# Fitting a minibinder to bacterial 3-ketoacyl-ACP reductase

How does a small protein cover nonpolar helix surfaces, satisfy the backbone of an exposed strand and accommodate nearby charges all at once? This site on bacterial 3-ketoacyl-ACP reductase poses that problem for a 90-residue minibinder.

Target sequence: MGNRGQVNYSAAKAGIIGATKALAIELAKRKITVNCIAPGLIDTGMIEMEESALKEAMSMIPMKRMGQAEEVAGLASYLMSDIAGYVTRQVISINGGVMTLTY

Starting binder: PAEARRRLEEFLAREIRELLRSPRRDPPPPRGTYRERDTGLPLGGRDRVLLVAERVGPDGTVLFTVIRAKSPEEAEEARRRFRRLLAALR

A model of the two together, with the target as the first chain:
């Protein structure tokens, strides 16, 4: 599979982010907010990885733990609230400090 | 108000956990395709919230788009526009 598959994944992710940003701009005057949450490694309650692979993934996270679904839900709940009415067109990573490219 | 937010967060945690679960429950989508979950949750009154999950690639990456609108009509219009933008990516 070479690098072509990785390029396609990156383009799809960028496309979703672009759609989020475009929609946010189109709808801002209508008091509609549009944001994107990009979660990192989240504990879903199922063990899906070998111990060594999990340990390696954990080593890449500055906070040295998986996030919880409840933590992502808290961010989503905030973005859904009236007091978040000035937050729009944002891509917000919730990943325990993993280095990401600027969105 | 506080109770409604707690219920919303509990609901969201369940939905997010399900959407993030391994491909072992769902086959992964083809590269460049998206899967949507529209929660449609009311927040009291006429406010509507759309949580759209887009699964990106076979590695299980999921992005969540959160759209907050002040009426069901506006939420549905935002959803339609978002879907059109996503369709243009394919």
């Amino acid at each position: 599979m070479g690098n072509r598959g990785q390029v396609n994944y990156s383009a799809a992710k960028a496309g979703i982010i672009g759609a989020t940003k475009a929609l946010a701009i189109e709808l801002a005057k209508r008091k509609i907010t549009v944001n994107c949450i990009a979660p990192g490694l989240i504990d879903t309650g199922m063990i899906e990885m070998e111990e060594s692979a999990l340990k390696e993934a954990m080593s890449m996270i500055p906070m040295k733990r998986m996030g919880q679904a409840e933590e992502v839900a808290g961010l989503a709940s905030y973005l859904m609230s009236d007091i978040a009415g000035y937050v729009t067109r944002q891509v917000i990573s919730i990943n325990g400090g993993v280095m990401t490219l600027t969105y | 108000p506080a109770e409604a937010r707690r219920r919303l967060e509990e609901f969201l945690a369940r939905e997010i956990r399900e959407l993030l679960r391994s491909p072992r429950r769902d086959p992964p989508p083809p590269r460049g395709t998206y899967r949507e979950r529209d929660t449609g949750l009311p927040l009291g009154g006429r406010d509507r919230v759309l949580l759209v999950a887009e699964r990106v690639g076979p590695d299980g990456t999921v992005l969540f788009t959160v759209i907050r609108a002040k009426s069901p009509e506006e939420a549905e219009e935002a959803r339609r526009r978002f879907r059109r933008l996503l369709a243009a990516l394919r």

The structures and outcomes described here come from a structural model, so they are plausible predictions that no experiment has checked. Each design makes one substitution in the parent sequence, meaning the best binder so far.

## The binder's first helix

Q: What does R to H at position 5 do?

A: Computed binding stays about level. The arginine only grazes target S77, Y78 and S81. Histidine forms a hydrogen bond to S77, but binder E9 loses its own bond to that serine, so the effects may cancel.

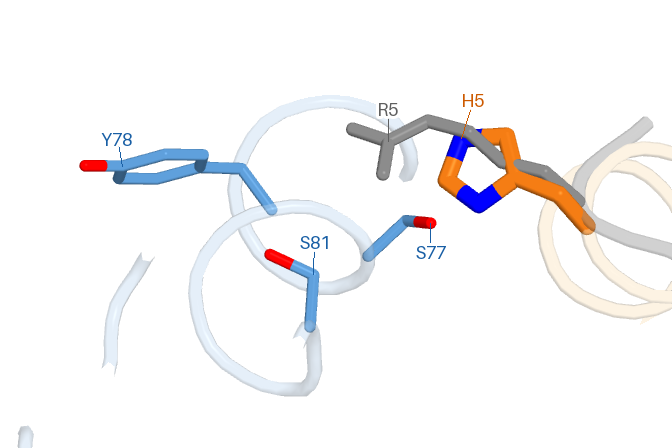
R to H at position 5, with the old side chain in gray, the new one in orange and target S77, Y78 and S81 in blue. The close-ups each come from a single predicted structure, whose polar contacts are dashed; the text goes by what most predictions agree on, which may be fewer bonds.

Q: How does R to Y at position 24 fare?

A: It ranks about the same. Tyrosine gives up the arginine's contact with target E48 and finds no steady partner, while binder R21 loses target M46. These contacts seem to contribute little.

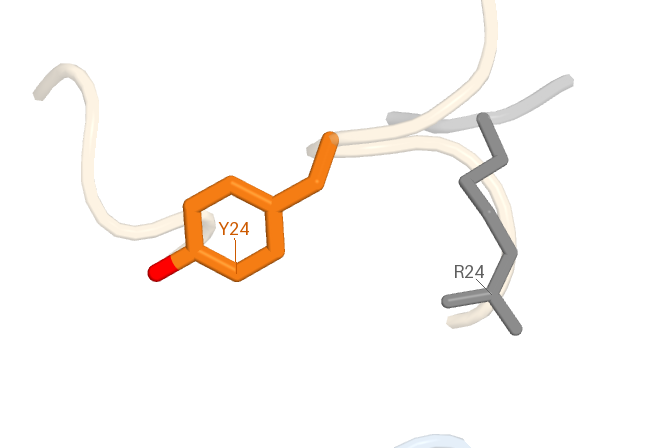
R to Y at position 24, with the old binder overlaid on the new pose.

Q: What about S to R at position 22?

A: Predicted binding hardly changes. Serine brushes target E48, and arginine, despite its complementary charge, makes no lasting target contact. The starting binder remains the parent sequence.

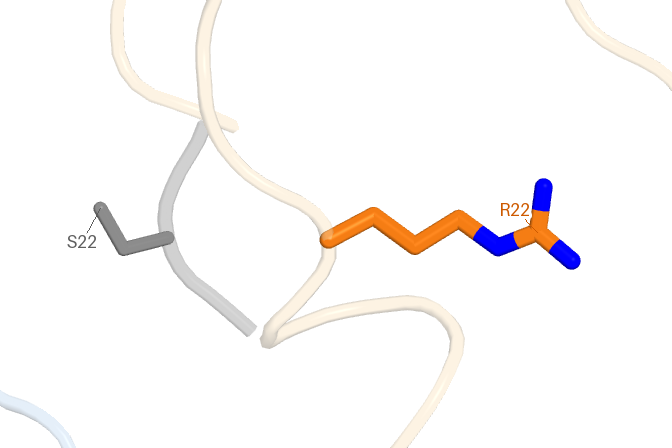
S to R at position 22, with the old binder superimposed on the new pose.

## The binder's second strand

Q: What follows from V to F at position 56?

A: The design scores level with the parent sequence. Valine touches target A12 and K13, and the larger ring also reaches Y9 and I16. Binder L8 loses target M80, however, and the wider local coverage brings no evident benefit.

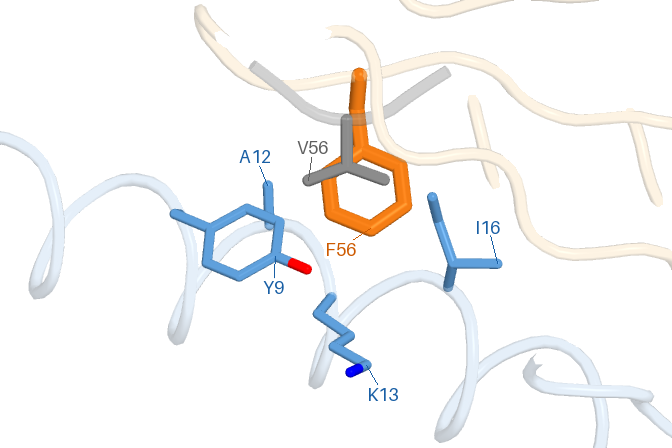
V to F at position 56, beside target Y9, A12, K13 and I16.

Q: What happens with E to V at position 54?

A: Computed binding goes up, and V54 joins the parent sequence. Both side chains lie against target I16, but valine offers that nonpolar residue a hydrocarbon surface without a charge that needs water. This better match probably helps, as may valine's preference for strands. Binder L89 also gains contact with target I16.

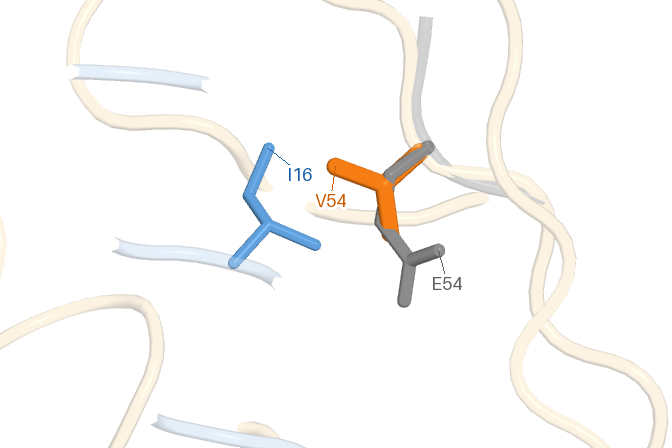
E to V at position 54, beside target I16.

Q: With V54 in place, what does V to L at position 56 do?

A: The ranking holds steady, so valine stays. In this parent sequence, valine meets target Y9, A12 and I16. Leucine exchanges I16 for target K13, and binder K70 picks up target K31, apparently an even trade.

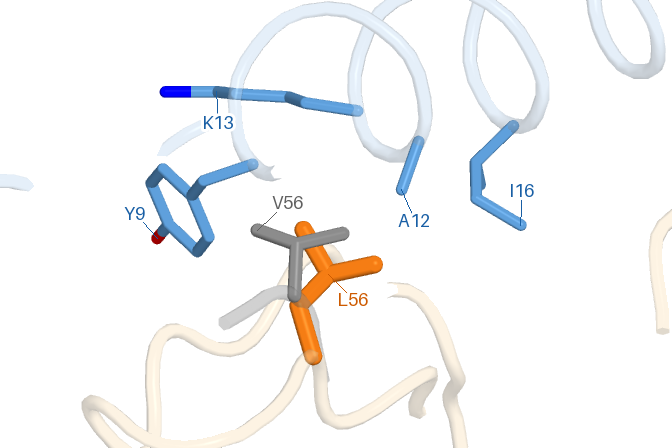
V to L at position 56, with target Y9, A12, K13 and I16.

Q: How does V to A at position 49 turn out?

A: The design is predicted to bind more tightly, and A49 is carried forward with V54. Alanine still touches target M80, and binder L41 and L43 now reach it too. The smaller side chain may let the methionine settle among these leucines, outweighing binder V56's loss of contact with target A12 and I16.

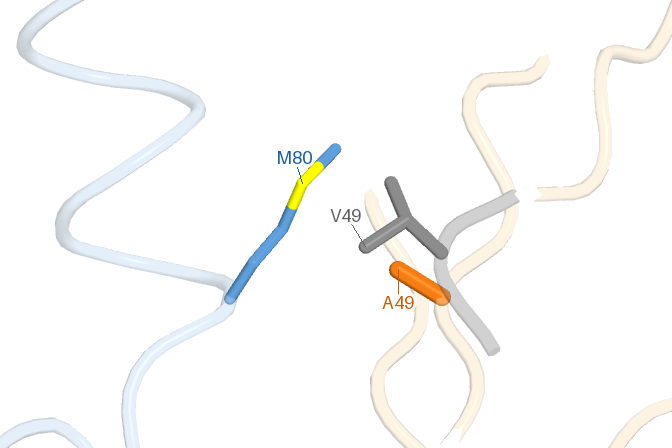
V to A at position 49, next to target M80.

## Across the binder's sheet

Q: What is the effect of F to W at position 64?

A: Computed binding drops sharply. Either residue forms a backbone hydrogen bond with target I37 and rests against P39, and tryptophan also presses on I37. The binder's first helix gains contacts, but binder D59 loses target Y9 and binder T65 no longer fits closely against target T20. The bulkier ring may disturb how the sheet sits.

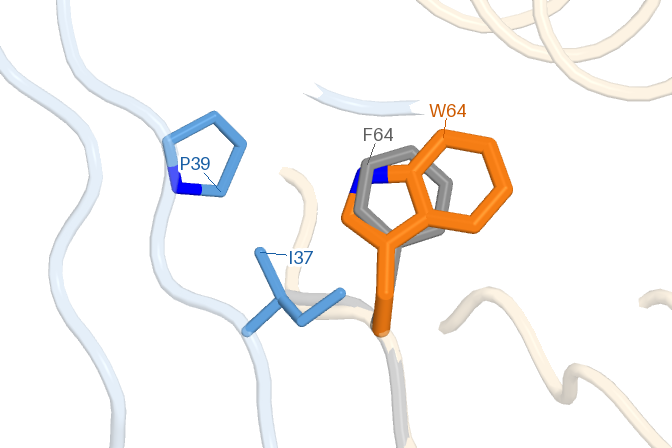
F to W at position 64, with target I37 and P39.

Q: Where does R to I at position 37 rank?

A: It ranks lower than the parent sequence. Neither residue steadily touches the target, so the effect is presumably indirect. Binder L12, Y34 and T65 lose their close fit with target A76, I16 and T20, respectively, suggesting that this first-strand substitution shifts other parts of the binder.

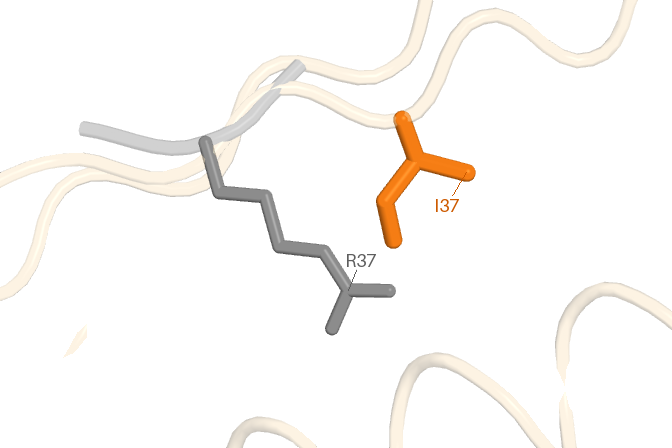
R to I at position 37, with the old binder aligned to the new pose.

Q: What comes of D to N at position 47?

A: The substitution is predicted to weaken binding. Neutral asparagine removes a negative charge close to target D82, which might seem helpful, and makes no steady contact itself. Yet binder K70 loses its salt bridge to D82, binder R68 loses its hydrogen bond to the target M80 backbone, and binder T65 loosens against target T20. These losses may outweigh the relief from repulsion.

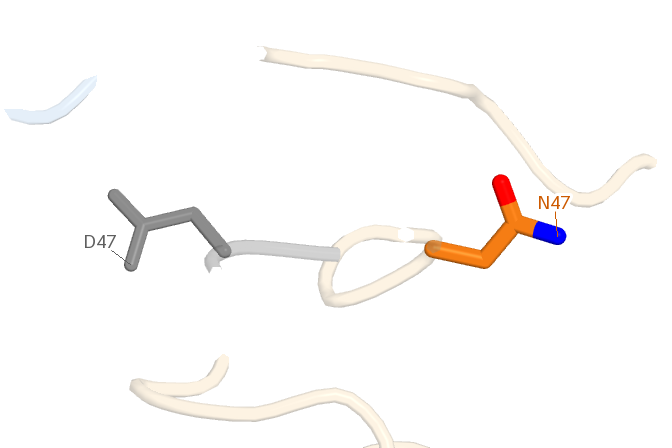
D to N at position 47, with the old binder overlaid on the new pose.

## Near the target's acidic residues

Q: What does R to N at position 24 change?

A: Computed binding is essentially unchanged. In the current parent sequence, arginine forms a salt bridge with target E48, while the shorter asparagine has no stable partner. As with tyrosine earlier, contact with E48 appears dispensable.

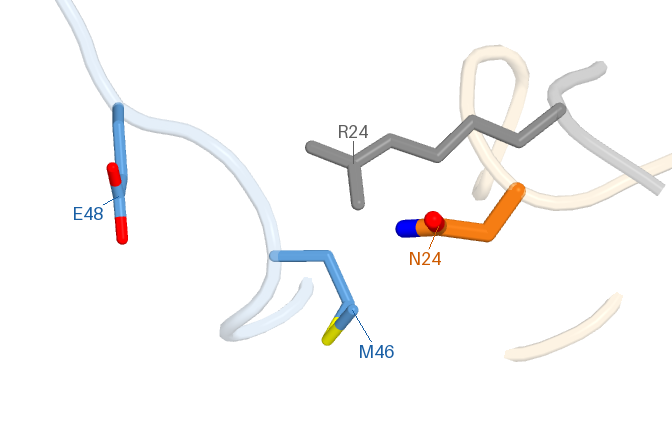
R to N at position 24, near target M46 and E48.

Q: And R to M at position 68?

A: This design scores below the parent sequence. Methionine keeps the backbone pairing with target T33 and still touches M80 and S81. It lacks arginine's charged, hydrogen-donating tip, so the salt bridge to target D82 and the bond to the M80 backbone disappear. A new bridge from binder R48 to D82 apparently cannot compensate.

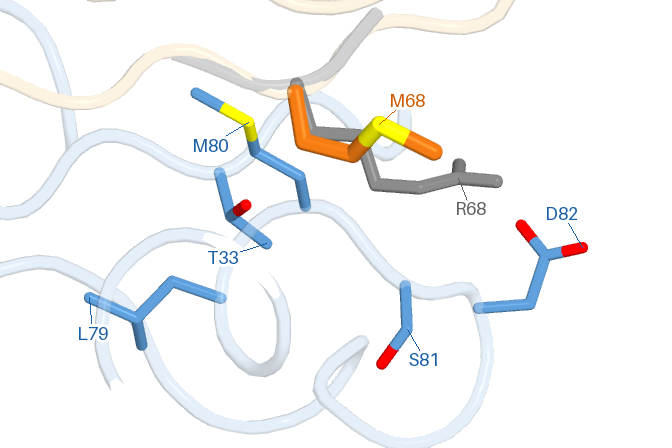
R to M at position 68, with target T33, L79, M80, S81 and D82.

## The nonpolar contact surfaces

Q: How does L to K at position 63 compare?

A: Computed binding goes down. Leucine spans K13 and I16 on a target helix and C36 and A38 on the target strand. Lysine keeps only the strand contacts. Its charge probably suits neither these largely nonpolar surroundings nor the positive target K13.

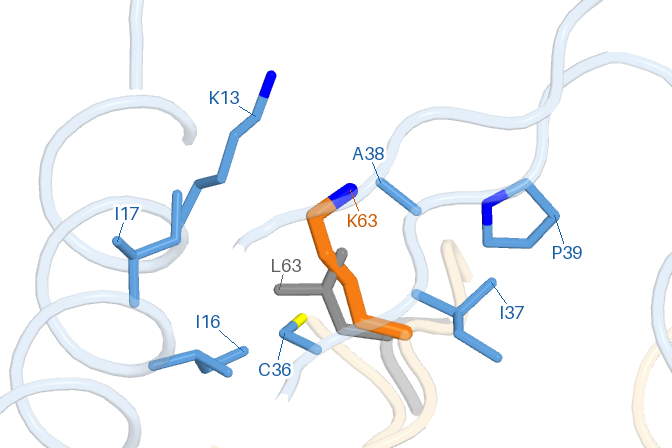
L to K at position 63, among target residues including K13, I16, C36 and A38.

Q: What results from L to Y at position 43?

A: The design is predicted to bind more weakly. Leucine helps surround target M80, whereas tyrosine has no steady target contact, and binder R68 loses its bond to the M80 backbone. The larger, more rigid side chain may not fit here, and contacts gained elsewhere do not rescue the design.

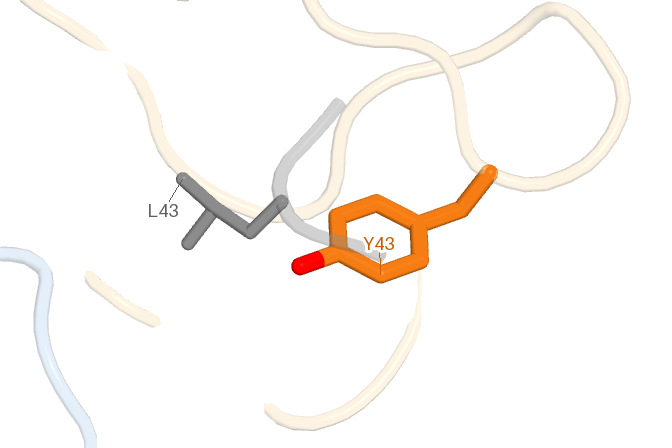
L to Y at position 43, with the old binder superimposed on the new pose.

Q: What about I to F at position 16 of the binder?

A: It ranks lower. Isoleucine lies against target V72 and A73, and phenylalanine adds A76. Meanwhile, binder R21 loses its hydrogen bond to the target T44 backbone, and binder D59 and T65 loosen against target Y9 and T20. The ring may displace the first helix enough to cost more than it adds.

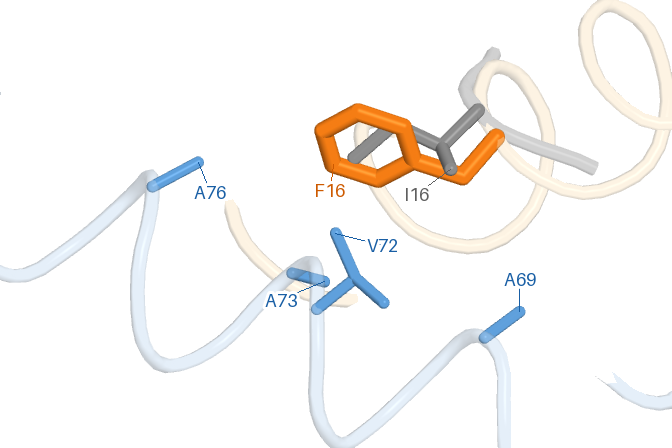
I to F at binder position 16, facing target A69, V72, A73 and A76.

## Along the target helix from Y9

Q: What happens with L to G at position 89?

A: The design scores about even with the parent sequence. Glycine has no side chain and gives up leucine's contacts with target G15 and I16, while binder L85 gains target A22. This position near the chain's end seems to carry little of the interface.

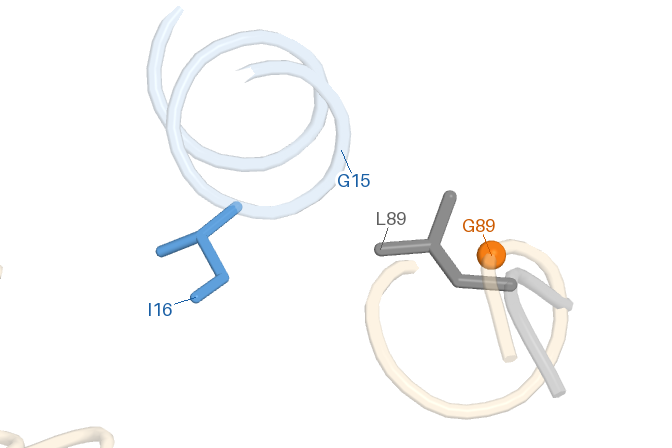
L to G at position 89, near target G15 and I16.

Q: How does D to E at position 59 fare?

A: Predicted binding stays much the same. Aspartate in this binder loop touches target Y9, and the longer glutamate keeps the charge but loses the contact, which suggests that it is a minor one.

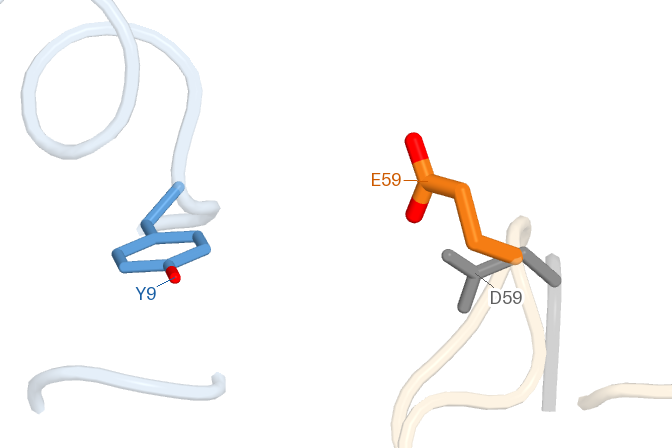
D to E at position 59, near target Y9.

Q: What does V to M at position 56 do?

A: It ranks alongside the parent sequence and is not kept. Valine now only skims target A12 and I16, while flexible methionine settles against both and reaches K13. As with phenylalanine and leucine, extra size brings no predicted advantage, and the contacts do not explain why.

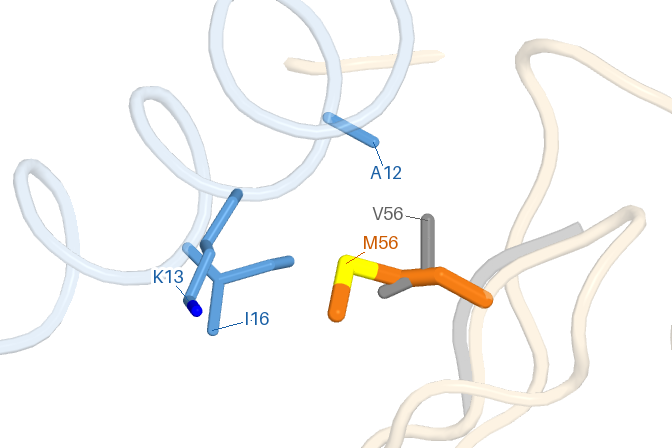
V to M at position 56, with target A12, K13 and I16.

## The whole interface

The best design combines E to V at position 54 with V to A at position 49, and it ranks far above the starting binder.

Final binder: PAEARRRLEEFLAREIRELLRSPRRDPPPPRGTYRERDTGLPLGGRDRALLVAVRVGPDGTVLFTVIRAKSPEEAEEARRRFRRLLAALR

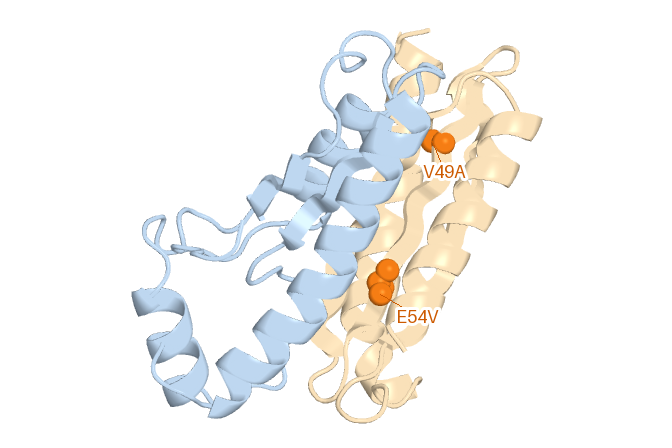
The final complex, with the target in pale blue, the binder in pale orange and the substituted side chains V54 and A49 as orange spheres.

What does this target want from a binder? The modelled interface centres on a strand pairing, in which the backbones of binder F64, V66 and R68 bond to target I37, N35 and T33. Along that strand, the predictions favor nonpolar leucine over lysine at 63, phenylalanine over the bulkier tryptophan at 64, and arginine at 68 to reach target D82 and the M80 backbone.

Around the pairing, they favor nonpolar side chains of modest size: valine at 54 against target I16, alanine at 49 and leucine at 43 around target M80, and isoleucine at 16 against target V72 and A73. Binder positions 5, 22, 24, 56, 59 and 89 tolerate the substitutions tried, without clear gain.

The predictions argue against larger aromatic residues at binder positions 16, 43 and 64, and against the charges tried at 54 and 63. They also favor keeping binder R37 and D47, whose replacement disturbs contacts elsewhere even though neither has an obviously helpful target partner.